# Substitutions in a minibinder against a Xanthomonas AlpA family protein

The surface covered by this 84-residue helical minibinder consisted mostly of two loop segments and the edge of a helix on its target, an AlpA family phage regulatory protein from Xanthomonas. All structures and binding effects described here came from computation, not from experiment.

Target sequence: MQQHDLITGSQAARIAGISRTQVGRLAASGDFPAAVKFSARIILWNRVEVQAWADWHREQDAPDPVDDE

Starting binder: SPEAIAEEVERLIQNLVDEFNEFKERGGRDDGPVLRALERLRRELESASEESKRDAKEVLRYLIEHLKPRLRRAFQAVLDDLEQ

Folding the sequences together gives this model.
Amino acid sequence: MQQHDLITGSQAARIAGISRTQVGRLAASGDFPAAVKFSARIILWNRVEVQAWADWHREQDAPDPVDDE
Amino acid sequence: SPEAIAEEVERLIQNLVDEFNEFKERGGRDDGPVLRALERLRRELESASEESKRDAKEVLRYLIEHLKPRLRRAFQAVLDDLEQ
């Protein structure tokens, strides 16, 4: 487990461009980087993994280049 | 209530992590916001449950490993108080 660069759910949401509620839902369904349970009550995420997830999803959602139209 | 205190401790821990990460993004300049977040957490911990104090200690131990002397001393002081 990489313990460097841990971020809160709020920071993960900001990076990913989604709501904090969606971070929780997607993590629970396995559609977001896995949460790091830092302690019994504190849940954090790895910033590098969240950034990679965000980059990948922006690339999937980017519109194709358009012709001269 | 004990549950309200635990929720506030959790919020303050998350805010401390946020401020620390922003401090790093600023190139390690202006540790004031981190110190203020640490002090807010310290004050709330005075009335917190042992479980909340344990959670705080775990996060403080994580954060302290990479701190420069000024922040390290401040974080260590809070850790020392919690470990009495």
């Amino acid at each position: 487990m990489q313990q460097h660069d841990l971020i809160t759910g709020s920071q993960a949401a900001r990076i990913a461009g989604i709501s904090r509620t969606q971070v929780g839902r997607l993590a629970a369904s396995g559609d977001f980087p896995a949460a790091v349970k830092f302690s019994a009550r504190i849940i954090l995420w790895n910033r590098v993994e969240v950034q990679a997830w965000a980059d990948w999803h922006r690339e999937q959602d980017a519109p194709d280049p358009v012709d001269d139209e | 209530s004990p549950e309200a205190i635990a929720e506030e401790v959790e919020r303050l821990i998350q805010n401390l992590v946020d401020e620390f990460n922003e401090f790093k993004e600023r190139g390690g300049r202006d540790d004031g916001p981190v110190l203020r977040a640490l002090e807010r957490l310290r004050r709330e911990l005075e009335s917190a449950s042992e479980e909340s104090k344990r959670d705080a200690k775990e996060v403080l131990r994580y954060l302290i490993e990479h701190l420069k002397p000024r922040l390290r001393r401040a974080f260590q002081a809070v850790l020392d108080d919690l470990e009495q």

The binder's first helix ran past target Ile42, Thr8, Gln11 and Asp5, while its third lay against target Ser39, Phe38 and Leu6. Each candidate carried substitutions in the binder and was compared with the reference, the best design up to that point.

1. With p.Asn21Asp/p.Glu51Trp, predicted affinity decreased. Asn21, in the first helix, had hydrogen-bonded to target Gln11 and the backbone of target Leu6, whereas Glu51 had no stable partner. The candidate could not be placed reliably. Aspartate lacks asparagine's donor group, a plausible cause, although the substitutions were not tested separately.

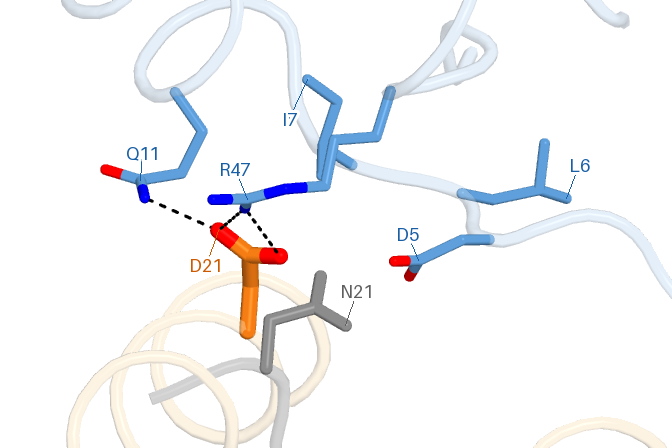
Binder p.Asn21Asp near target Leu6 and Gln11, with the old side chain gray, the new one orange and target residues blue. Each close-up shows one of several predicted models, with close polar atoms joined by dashes; the description keeps to bonds found in a majority of the models.

2. The substitution p.Tyr62Asn was predicted to impair binding. From the third helix, the tyrosine had rested against target Leu6 and Phe38 and hydrogen-bonded to the target backbone at Asp5 and Leu6. No convincing complex emerged with asparagine, which was probably too short to do both jobs.

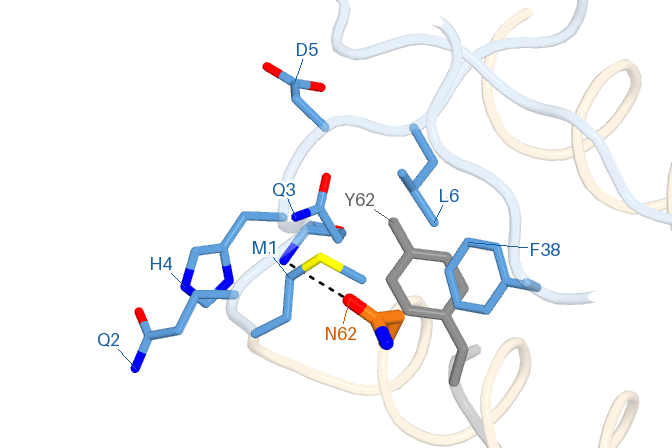
Binder p.Tyr62Asn beside target Asp5, Leu6 and Phe38.

3. The candidate p.Asp55Arg/p.Glu58Trp was less likely to bind, by the model. In the third helix, Asp55 had hydrogen-bonded to target Ser39 and touched Ile42, while Glu58 had met target Phe38. The new binding mode was uncertain, and either charge reversal or added bulk could have been responsible.

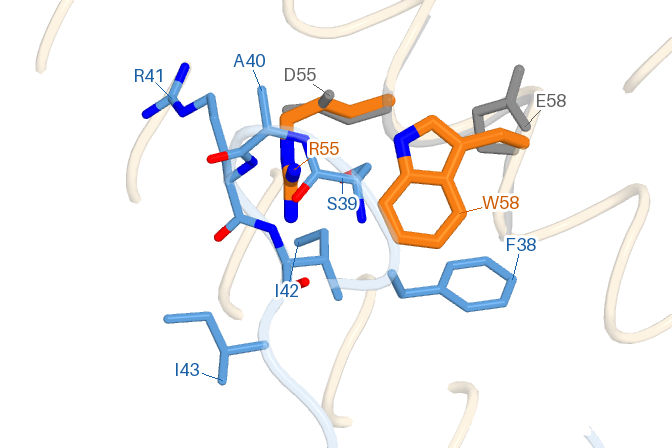
Binder p.Asp55Arg/p.Glu58Trp, overlaid on the earlier pose, with target Phe38, Ser39 and Ile42.

4. Predicted binding was reduced by p.Val59Phe. Valine had sat against target Phe38, and the model found no dependable arrangement for its replacement. The larger ring may not have fitted between the third helix and the target.

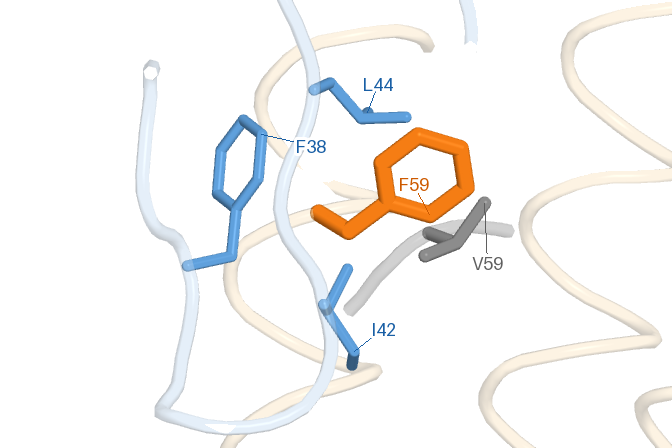
Binder p.Val59Phe with target Phe38, Ile42 and Leu44.

5. With p.Glu10Tyr, predicted affinity increased, and this candidate became the reference. In the first helix, glutamate had contacted only target Ile42, whereas tyrosine also lay against target Arg41. An uncharged residue may have better suited the aliphatic parts of those side chains.

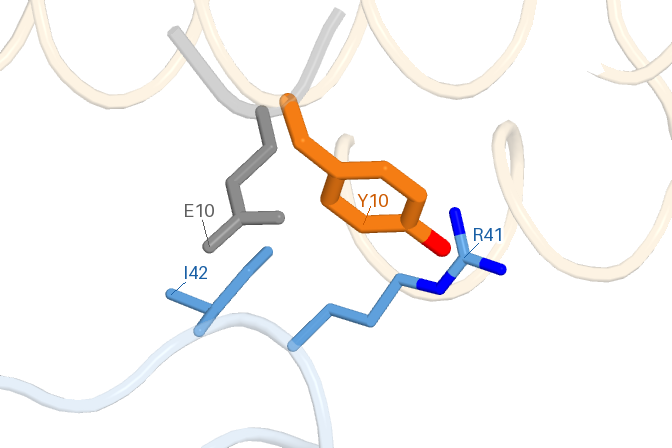
Binder p.Glu10Tyr beside target Arg41 and Ile42.

6. The substitution p.Glu58Ala left predicted binding essentially unchanged and was not retained. Glutamate only grazed target Phe38 in the reference, and alanine settled against the same ring, suggesting that the carboxylate contributed little.

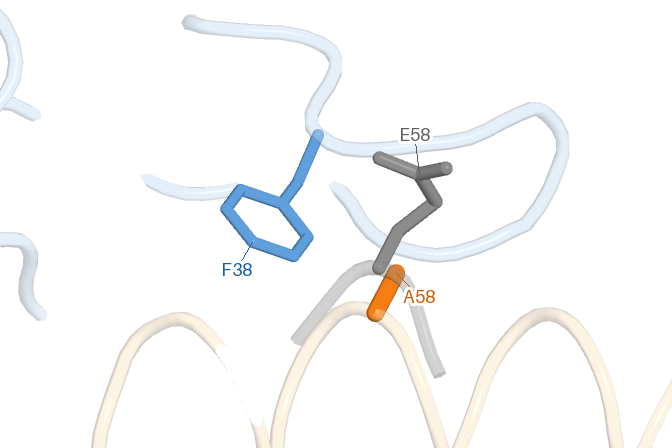
Binder p.Glu58Ala next to target Phe38.

7. After p.Gln14Lys/p.Lys24Tyr, the modelled interface deteriorated. Gln14 had brushed target Thr8 and the stretch from Arg41 to Leu44, but lysine kept only the faint Thr8 contact. Tyr24 gave up the salt bridge to target Asp5, and binder Asp55 lost hold of target Ser39 and Ile42. Either first-helix substitution could have contributed.

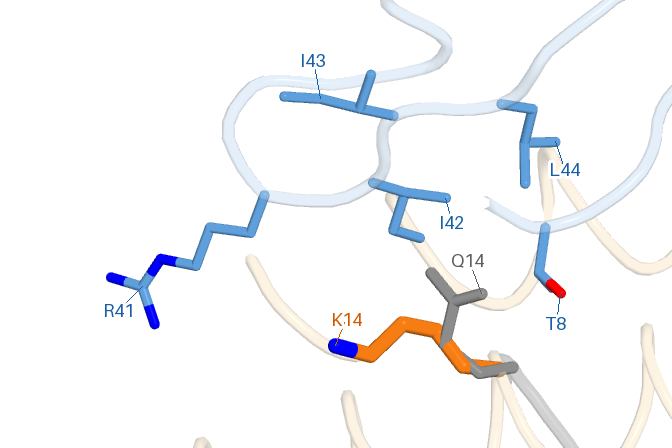
Binder p.Gln14Lys with target Thr8 and Arg41 through Leu44.

8. Predicted affinity decreased with p.Asp18Thr/p.Glu65Leu. Asp18 had hydrogen-bonded to target Thr8 and leaned on both Thr8 and Gln11, while threonine retained only the Gln11 contact. Binder position 65 had no lasting contact in either form, so the lost bond was the likelier, though unproven, explanation.

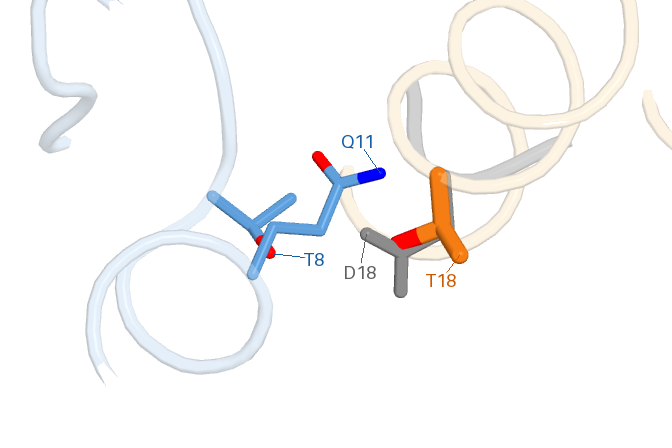
Binder p.Asp18Thr near target Thr8 and Gln11.

9. The candidate p.Tyr10Arg was far less likely to bind, by the model. Tyrosine had lain against target Arg41 and Ile42, but with arginine the binder had no well-defined placement. Repulsion from the positive charge of target Arg41 was a reasonable inference.

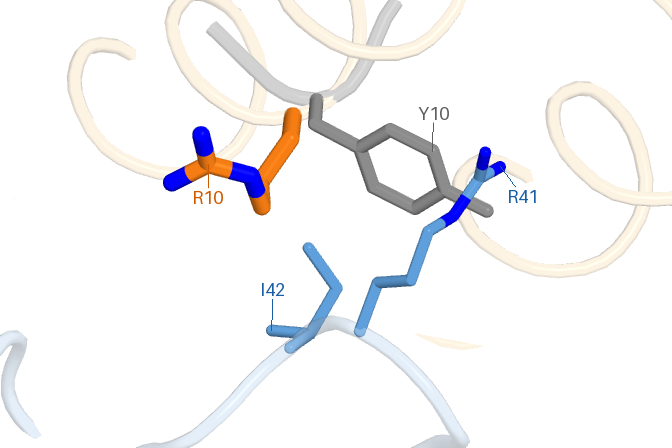
Binder p.Tyr10Arg beside target Arg41 and Ile42.

10. Together, p.Glu22Gln/p.Lys24Ala were predicted to impair binding severely. Glu22 had only skimmed target Gln11 and Arg14, while Lys24 had formed a salt bridge with target Asp5. No trustworthy complex was obtained. Both substitutions removed a charge complementary to the nearby target surface, and their effects could not be separated.

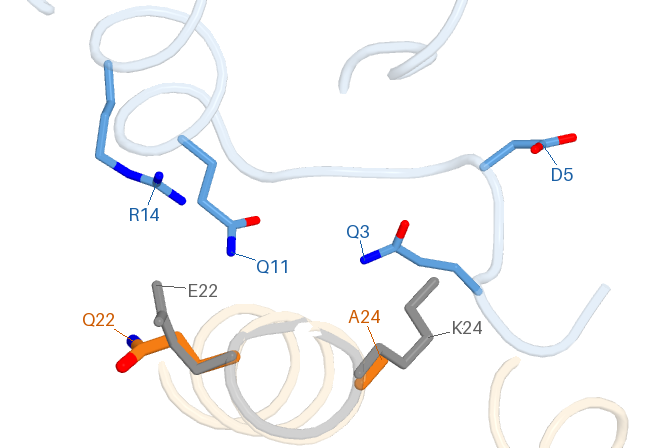
Binder p.Glu22Gln/p.Lys24Ala with target Asp5, Gln11 and Arg14.

11. Predicted binding was improved by p.Tyr10Ala/p.Glu58Ala, and both were carried forward. Ala10 kept contact with target Arg41 but not Ile42, which binder Val59 also ceased to touch, and Ala58 sat against target Phe38. Since Ala58 alone had been neutral, the gain probably came from Ala10 or the combination. The contacts did not explain it.

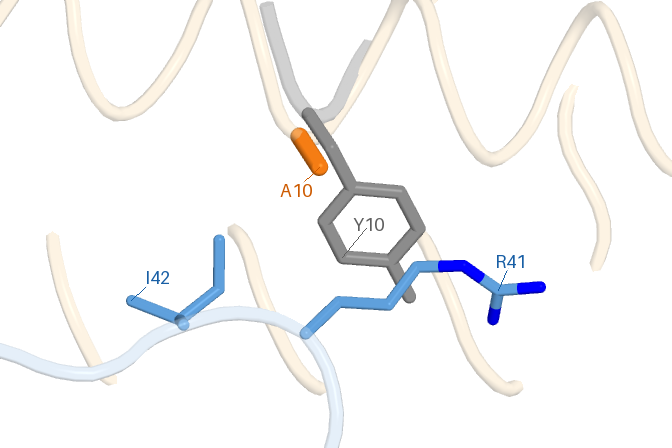
Binder p.Tyr10Ala near target Arg41 and Ile42.

12. With p.Asp55Glu, predicted affinity stayed about level, and the reference stood. Glutamate preserved the hydrogen bond to target Ser39 and the contact with Ile42, adding some packing against Ser39. The site apparently tolerated an extra methylene when the carboxylate remained.

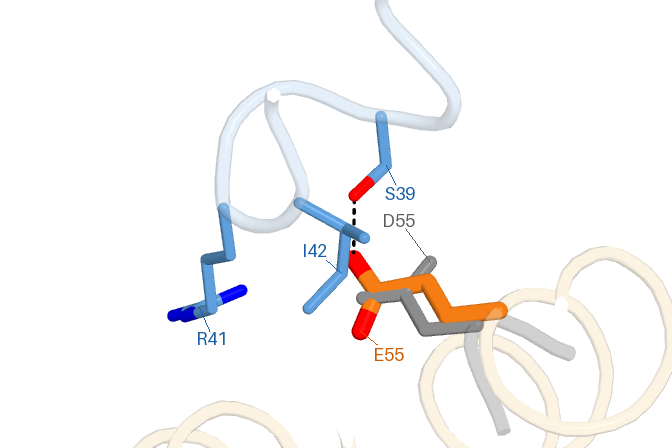
Binder p.Asp55Glu with target Ser39, Arg41 and Ile42.

13. The modelled interface deteriorated with p.Asp18Asn/p.His66Tyr. Asn18 hydrogen-bonded to target Gln11 instead of Thr8. Tyr66 made fuller contact with target His4 than histidine had, and binder Gln14 gained a bond to the backbone of target Arg41. Losing the Thr8 interaction may have outweighed these additions, though neither substitution was tried alone.

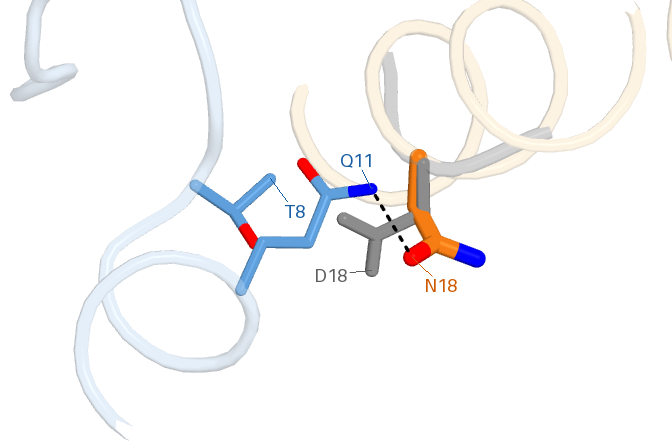
Binder p.Asp18Asn beside target Thr8 and Gln11.

14. The pair p.Ile13Leu/p.Val17Ile made little difference to predicted binding and was not kept. Position 13 still rested on target Ile42, and position 17 on target Thr8 and Leu44. Similar aliphatic side chains seemed to serve this face of the first helix equally well.

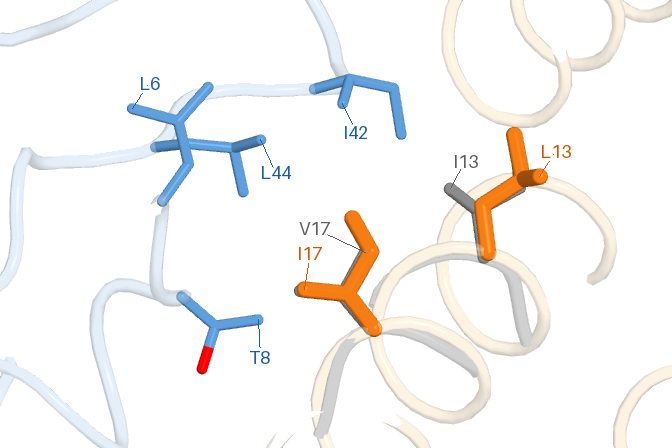
Binder p.Ile13Leu/p.Val17Ile with target Thr8, Ile42 and Leu44.

15. For p.Glu25Met/p.Tyr62Ser, predicted affinity decreased. Methionine forfeited the salt bridge from Glu25 to target Arg47. Serine lost tyrosine's bonds to the target backbone and scarcely reached target Leu6 and Phe38. Binder Asp55 also lost its bond to target Ser39, and new contacts from binder Ala10, Gln14 and Val17 apparently failed to compensate.

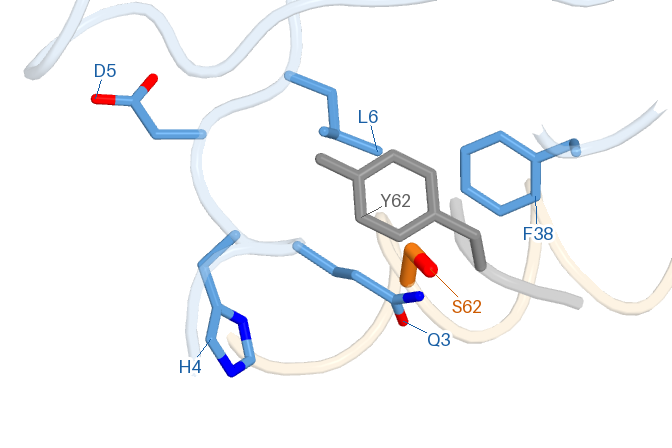
Binder p.Tyr62Ser near target Asp5, Leu6 and Phe38.

16. Predicted binding was greatly reduced by p.Asp18Leu/p.Glu25Arg. The acids had respectively hydrogen-bonded to target Thr8 and paired with target Arg47, and the candidate's position was left unresolved. Leucine's side chain cannot hydrogen-bond and arginine would face a like charge, so both could have contributed.

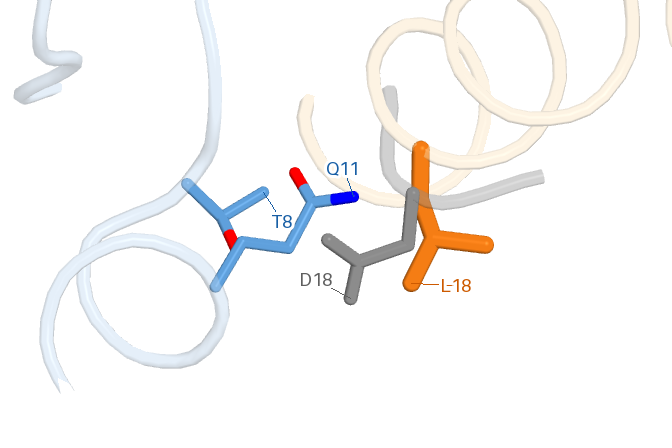
Binder p.Asp18Leu with target Thr8 and Gln11.

17. With p.Gln14Tyr/p.Leu67Ala, the modelled interface improved, and the reference took on both substitutions. Gln14 had rested on target Thr8. Tyrosine kept that contact, added target Ile42 and Leu44, and hydrogen-bonded to the target backbone at Arg41 and Ile43, although binder Tyr62 lost its bond to target Asp5. Position 67, in a binder loop, made no persistent contact before or after, making Tyr14 the probable but unconfirmed source of the gain.

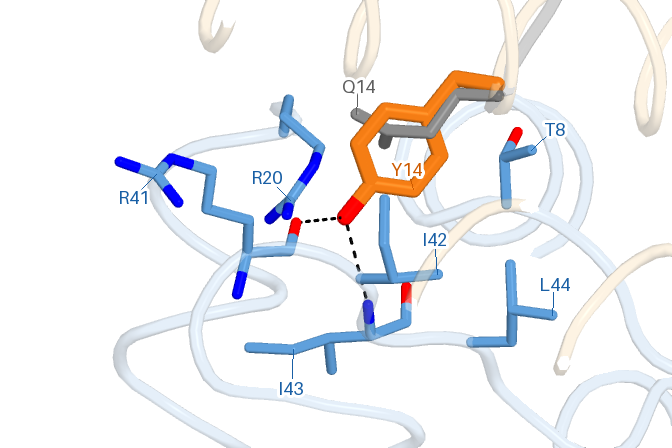
Binder p.Gln14Tyr beside target Thr8 and Arg41 through Leu44.

18. Predicted affinity decreased sharply with p.Asp55Ile/p.Ala58Leu. Isoleucine touched target Ser39 and Ile42 but lacked aspartate's hydrogen bond to Ser39. Leu58, like alanine, met target Phe38, and binder Glu3 gained a salt bridge to target Arg41. The missing hydrogen bond was a likely cause, though extra bulk at position 58 could not be excluded.

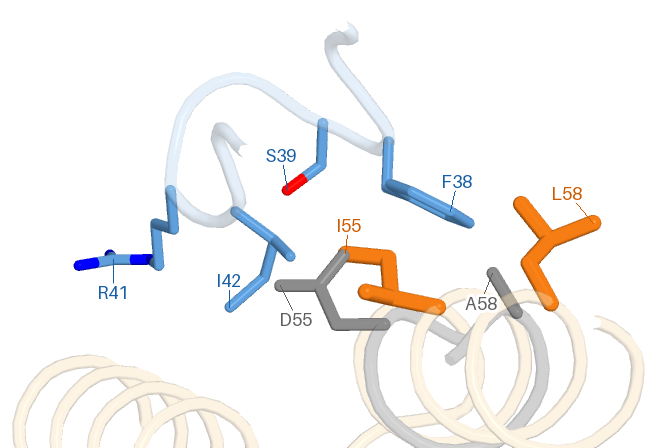
Binder p.Asp55Ile/p.Ala58Leu with target Phe38, Ser39 and Ile42.

The best design overall was candidate 17, which differed from the start by p.Glu10Ala/p.Gln14Tyr/p.Glu58Ala/p.Leu67Ala. Its predicted binding was far better than the starting binder's, and its interface was modelled with confidence.

Final binder: SPEAIAEEVARLIYNLVDEFNEFKERGGRDDGPVLRALERLRRELESASEESKRDAKAVLRYLIEHAKPRLRRAFQAVLDDLEQ

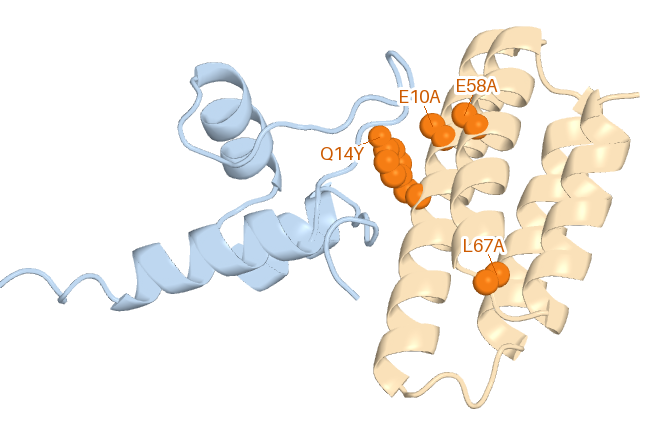
The final complex, with the target pale blue, the binder pale orange and side chains differing from the start shown as orange spheres.

Overall, the predictions favored two binder tyrosines that combined ring packing with hydrogen bonds to the backbone of the target's loops: Tyr14 against target Thr8, Ile42 and Leu44, and Tyr62 against target Leu6 and Phe38. Around them, they favored alanine at binder position 10 and modest aliphatic side chains at 13, 17 and 59, with alanine sufficient at 58.

The preferred polar residues, inferred largely from paired substitutions, were Asp18 for target Thr8, Asn21 for target Leu6 and Gln11, and either acid at 55 for target Ser39. Binder Glu22 and Lys24 supplied charges complementary to target Arg14 and Asp5. By the model, the things to avoid were arginine at binder position 10, phenylalanine at 59, a short side chain at 62, and trading these polar partnerships for hydrophobic bulk.